# Mutating a nanobody against a DUF1819 family protein

Our target is a DUF1819 family protein from Flavobacteriaceae: MIAEKKYNFSFTAASLRTREFVLVAKHLFENSVEDVESALGNGKKATGRRYFKEMYKWIDTLTKGQIKALLEGSYKVQNEITFIAACKHFHFIRDFIIEVVREKYLVYDYEITDGDYISFFRRKAEYHPEMNKLTEVTQKKVKQVTFKILEQAGLINNVRSKMIQPQIIESETRKAILADNAELFKIFLLSDFDIENLKA

Our starting binder is this nanobody, numbered sequentially along its chain: QVQLVESGGGLVQAGGTLKLSCAASGSDDVIVAMAWYRQAPGKQRELVASIIGSTFINYADSVKGRFTISKDNAENTLYLRMNSLKPEDTAVYYCKATAHFDSRFYDYWGQGTQVTVSS

Predicted starting complex, target first:
Amino acid sequence: MIAEKKYNFSFTAASLRTREFVLVAKHLFENSVEDVESALGNGKKATGRRYFKEMYKWIDTLTKGQIKALLEGSYKVQNEITFIAACKHFHFIRDFIIEVVREKYLVYDYEITDGDYISFFRRKAEYHPEMNKLTEVTQKKVKQVTFKILEQAGLINNVRSKMIQPQIIESETRKAILADNAELFKIFLLSDFDIENLKA
Amino acid sequence: QVQLVESGGGLVQAGGTLKLSCAASGSDDVIVAMAWYRQAPGKQRELVASIIGSTFINYADSVKGRFTISKDNAENTLYLRMNSLKPEDTAVYYCKATAHFDSRFYDYWGQGTQVTVSS
């Protein structure tokens, strides 16, 4: 777990945009998408430019194997790779999943409460002084984006009830994680025991 | 508009080392790829090494194990460390950057830096 780096809270995209993320990857690696910025911004090119810049940063976190899975995989594989990229880029979200969602899941505590989030936020703020400079508006957006990404990744059923869901990872995604860093399995809520078994 | 400034070329003995630099500047465009090319007298310009983003590196077979490409993302500066230089590495080395703007890719070239390897 990488706990000491400064957190990035610069959200341009407020959610996983898996279909658009795939378009950006195809544009970059296959040159197969005409007018990608218009597609990203739903006809608004300035908006699309901002999304392209952010999604490029997410893509830059991925290994060659993860990019291949993103370009060639099923939608479920593509969504899993997009989720990996989001967690590699937004360490606050990664740490919330690993330290709160996963820990609760592994002891059969399936409901994420507001108290769980507030406690985590306060704990991290002790070691991340940049969090103390966030406005109330930004703090609300950080929470909103965090749970939206969890919902879209299938870690919770929805943003209202926040019930943790069992995880089934596609084989292509498992292979791409193993070639990178097996610790990434923790964002899919796997126990240390399960992770060691996959490495064998 | 992207501007590329190369440096680090020169004369070196066979077996020696040089480090080339290429600084990219000029606009808000996203620099999505950078590369080193070289052109020896009487030959076609050829790819030496390329990098997409920070992680997708390719080398020409003739330089694998001897040359290392790297990029400083904060400064948009591309490097080529050339070890175990051979006379056949003598060429003008060109930096290329590929920028993305308005859903299109634009290639920009530096003016080149001479590398001469004596035996």

Every structure and outcome here is a computer prediction, not a laboratory measurement.

## V to H at position 30

We begin in the binder's CDR1 with V to H at position 30, and the design ranks far worse than the starting sequence, our reference. V30 nestles against the target's F52, K53 and Y56. With histidine, the complex cannot be modelled reliably, so we can only infer that a larger, more polar ring fits poorly there.

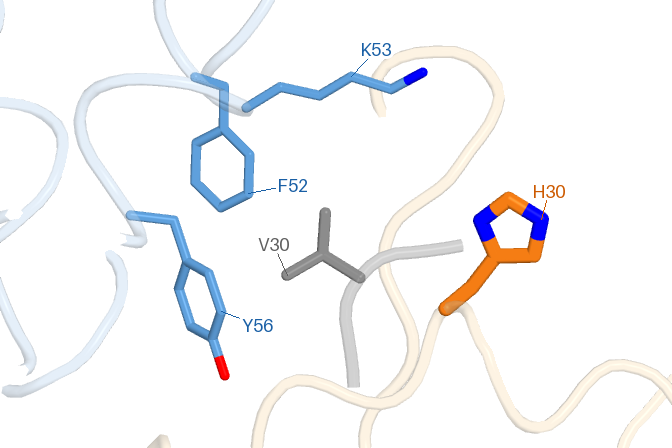
V to H at position 30, with the old side chain in gray, the new one in orange, and target residues F52, K53 and Y56 in blue. Only one of the repeated predictions is pictured each time, with dashes for its possible hydrogen bonds; the text counts only contacts that most of the models share.

## S to H at position 103

Now take S to H at position 103, in CDR3. Predicted affinity falls. The serine hydrogen-bonds to the target's D35 and to the backbone of V36 and E37. The mutant's placement is uncertain, but a bulky ring may struggle to approach that backbone as a hydroxyl does.

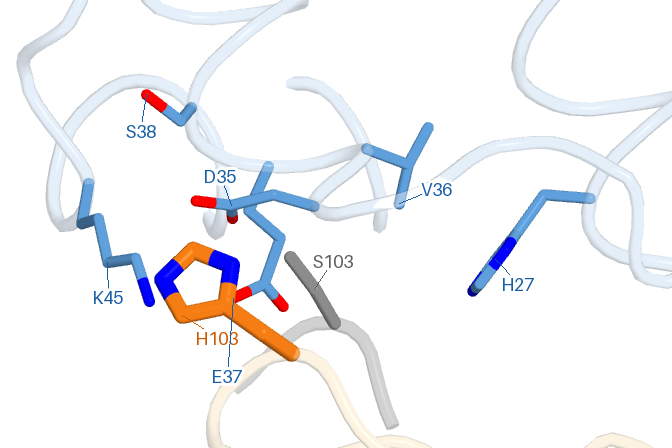
S to H at position 103, laid onto the reference pose, with target residues including D35, V36 and E37.

## D to H at position 28

Back in CDR1, D to H at position 28 is inferior by the score. D28 only grazes the target's K53, and the mutant gives no dependable structure to compare. Perhaps a negative charge near that lysine helps even without close contact.

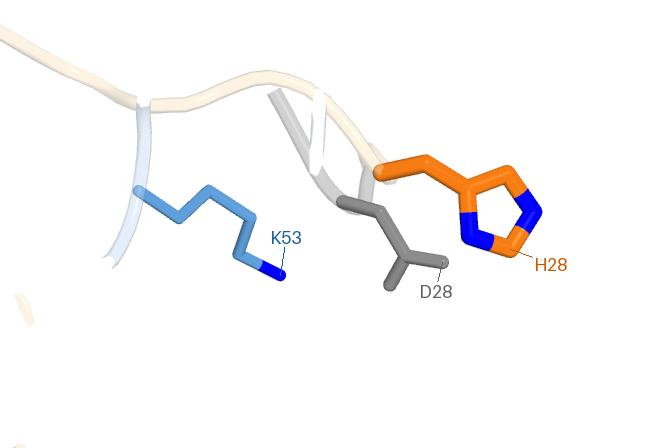
D to H at position 28, with target residue K53.

## G to A at position 53

In CDR2, G to A at position 53 ranks far better and becomes the reference. The glycine's backbone hydrogen bond to the target's Y56 gives way to alanine resting against that tyrosine. Nearby, the binder's T55 gains contact with target T63, K64 and I67, while binder V32 leaves F52 and binder I57 loses its backbone bond to K64. The added methyl may fill space and steady a flexible loop.

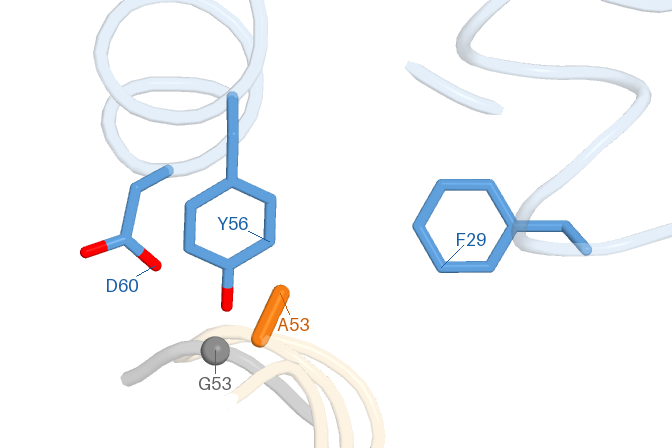
G to A at position 53, with target residues F29, Y56 and D60.

## I to R at position 52

Next door, with I to R at position 52, predicted affinity rises, and we carry this mutation forward too. Isoleucine leans on the target's F29. Arginine keeps that contact and adds a hydrogen bond to the backbone of L28, plausibly because it combines a long nonpolar stem with a polar tip.

Elsewhere, binder D102 gains a salt bridge to target R49. Binder T55 shifts its hydrogen bond from the backbone of L62 to that of K64 and leaves I67, and binder A53 leaves Y56. The benefit may therefore not be purely local.

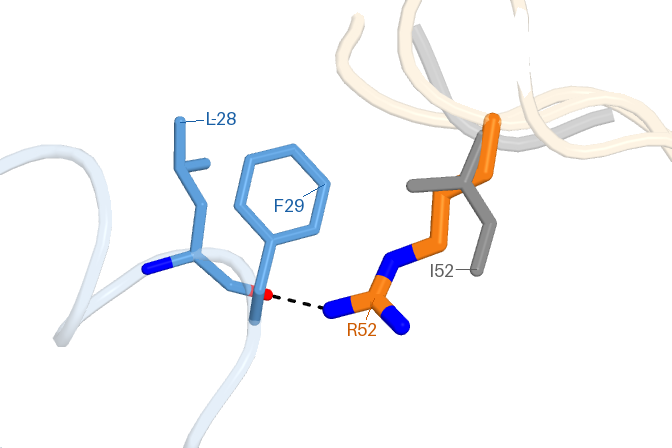
I to R at position 52, with target residues L28 and F29.

## F to Y at position 101

What about F to Y at position 101, in CDR3? The design ranks level with the reference, so we keep phenylalanine. Either ring lies against the target's R49, and the extra hydroxyl finds no new partner.

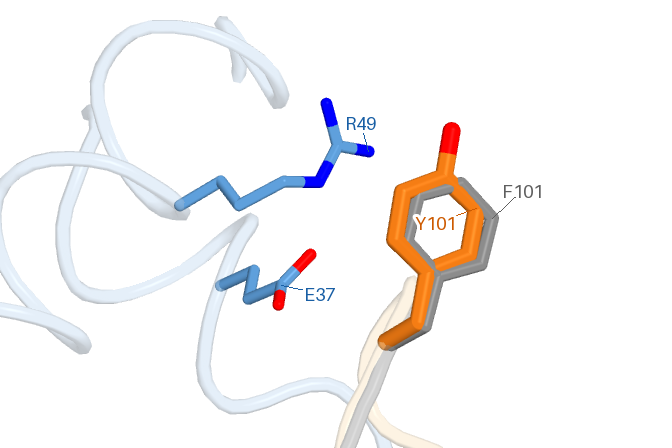
F to Y at position 101, with target residues E37 and R49.

## S to T at position 54

The CDR2 mutation S to T at position 54 ranks worse. Both residues hydrogen-bond to the target's D60 through backbone and side chain, so the contacts don't explain the drop. Serine stays.

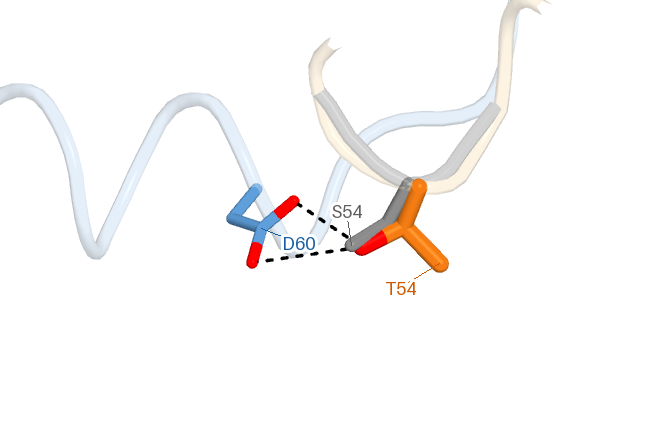
S to T at position 54, with target residue D60.

## F to S at position 105

With F to S at position 105, in CDR3, predicted affinity is essentially unchanged, and the reference stands. The ring covers the target's H27 and L28, whereas serine makes no lasting contact. Binder H100 loses its hydrogen bond to H27 and its contact with E37, and binder D102 loses its salt bridge to K45. New hydrogen bonds from binder S103 to E37 and the backbone of E34 may compensate.

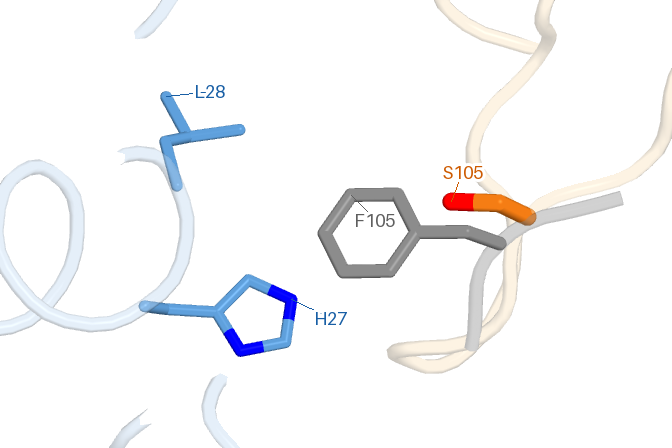
F to S at position 105, with target residues H27 and L28.

## V to I at position 30

We return to CDR1 for V to I at position 30, which is inferior to the reference by the score. Isoleucine meets the same target residues as valine: F52, K53 and Y56. Farther away, though, binder T55 stops resting on K64, and binder D102 loses its salt bridge to R49. Together with the histidine result, this suggests a site with little spare room, where extra bulk nudges the whole binder.

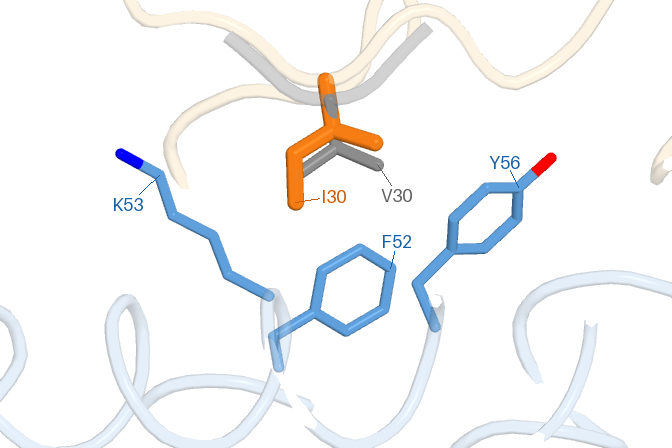
V to I at position 30, with target residues F52, K53 and Y56.

## F to E at position 105

The design with F to E at position 105 ranks about the same and is not kept. Glutamate gives up the ring's contacts with the target's H27 and L28, and binder D102 again loses K45. Among other shifts, binder S103 gains a hydrogen bond to E37 and the backbone of binder I31 gains one to Y56. The interface seems to absorb even a charge here.

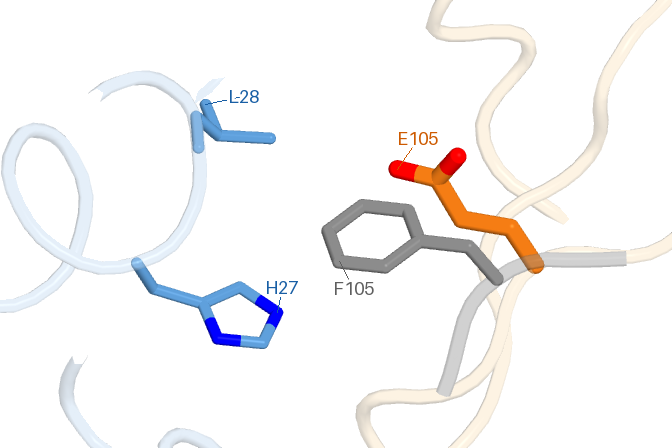
F to E at position 105, with target residues H27 and L28.

## F to N at position 105

For F to N at position 105, predicted affinity holds steady, and phenylalanine remains. Asparagine also lets go of the target's H27 and L28. Binder S103 trades its hydrogen bond to D35 for bonds to E37 and the backbone of E34, and the salt bridge to target K45 disappears once more. So a residue can sit in the interface and still appear dispensable.

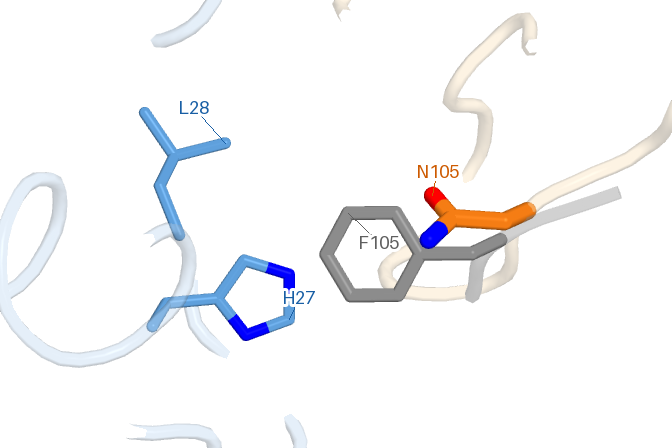
F to N at position 105, with target residues H27 and L28.

## D to Y at position 28

Now consider D to Y at position 28, which ranks worse. The aspartate's light touch on the target's K53 is gone, and tyrosine finds no stable partner. Binder D29 now meets K53 and forms a salt bridge with R49, but also sits near the like-charged E37. Meanwhile, binder R52 loses F29 and binder F101 loses R49. Both replacements at this position remove a negative charge and add a ring, so either change could be the cost.

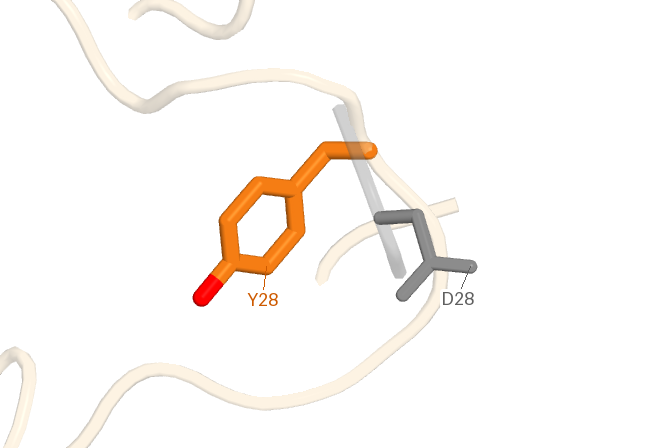
D to Y at position 28, with the old binder laid onto the new pose and no target residue close enough to draw.

## H to Y at position 100

In CDR3, H to Y at position 100 makes predicted affinity fall sharply. Tyrosine still touches the target's H27, E37 and F52, but lacks histidine's hydrogen bond to H27. Binder S103 also loses its close fit against D35 and its bond to the backbone of V36. Recall that the H27 bond vanishes at no net cost with serine at position 105. Its loss alone is thus an unlikely explanation, and the larger ring may be displacing the loop.

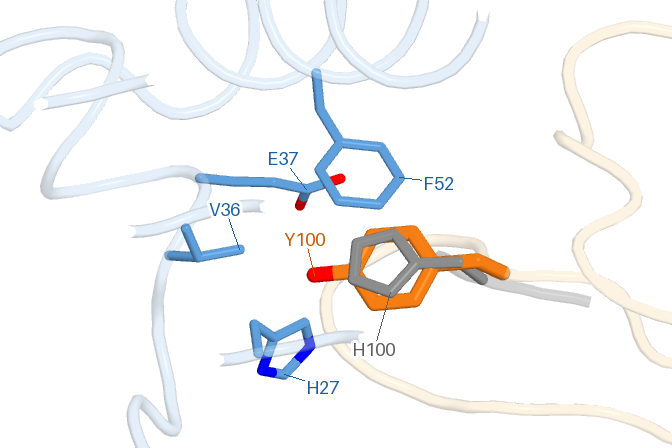
H to Y at position 100, with target residues H27, V36, E37 and F52.

## S to N at position 103

By the score, S to N at position 103 is on a par with the reference, which we retain. Asparagine preserves serine's hydrogen bonds to the target's D35 and the backbone of V36 and E37, and also lies against E34 and E37. Given the histidine result, a compact polar group seems to be what counts.

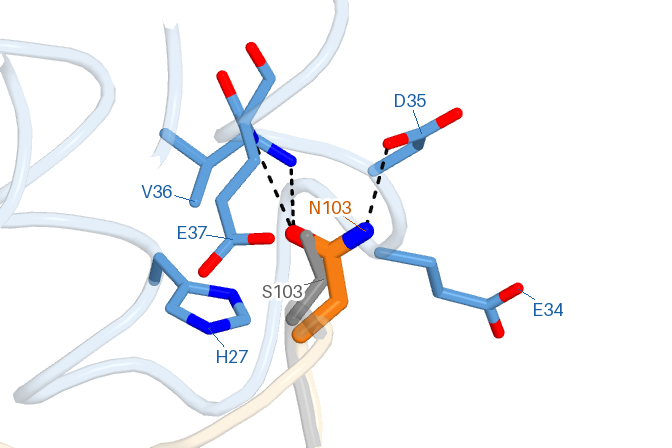
S to N at position 103, with target residues H27, E34, D35, V36 and E37.

## D to Y at position 102

One residue over, D to Y at position 102 is superior by the score and becomes the reference. Aspartate forms salt bridges with the target's K45 and R49, but sits close to the negative E37. Tyrosine keeps the backbone hydrogen bond to E37 and lays its ring against E37, K45 and R49. Binder H100 gains hydrogen bonds to R49 and binder S103 gains one to E37, although the binder's V32, H100 and F101 lose contact with L28, E37 and R49, respectively. On this patch of mixed charge, a broad neutral ring that avoids repulsion seems to outweigh the salt bridges.

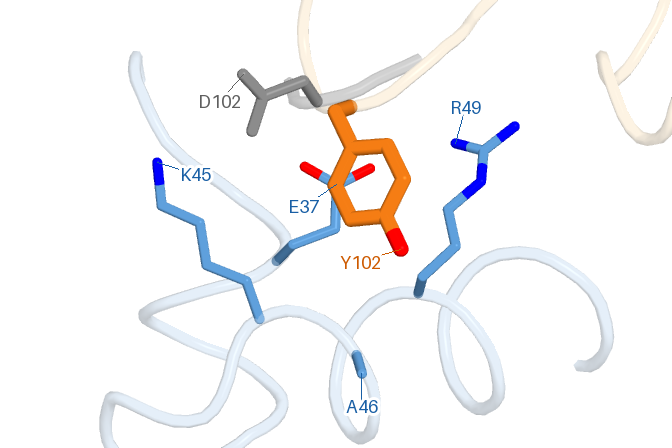
D to Y at position 102, with target residues E37, K45, A46 and R49.

## The mutations at positions 52, 53 and 102 together

Our best design combines I to R at position 52, G to A at position 53 and D to Y at position 102. It ranks far better than the start, and its interface is predicted with confidence.

Here is its sequence: QVQLVESGGGLVQAGGTLKLSCAASGSDDVIVAMAWYRQAPGKQRELVASIRASTFINYADSVKGRFTISKDNAENTLYLRMNSLKPEDTAVYYCKATAHFYSRFYDYWGQGTQVTVSS

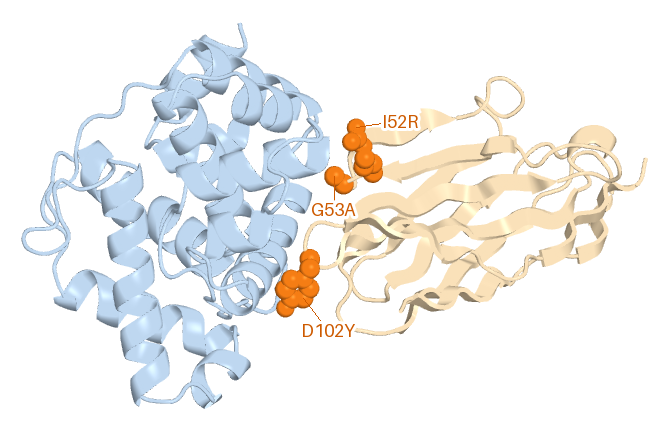
The whole final complex, with the target in pale blue, the binder in pale orange and the side chains that differ from the start as orange spheres.

So what does this target want? In CDR1, the predictions favor a compact valine at position 30 against the target's F52, K53 and Y56. In CDR2, they favor arginine at 52 and alanine at 53, both ending up against target F29, and serine at 54 bonded to D60. The binder's T55 and F56 cover the region around target K64, though neither is varied here.

In CDR3, they favor histidine at 100 among the target's H27, R49 and F52, tyrosine at 102 across E37, K45 and R49, and serine or asparagine at 103 beside the backbone of V36 and E37. Position 101 accepts phenylalanine or tyrosine, and 105 tolerates polar replacements. The predictions argue against extra bulk at 30, 54 and 100, histidine at 103, and a ring in place of the aspartate at 28.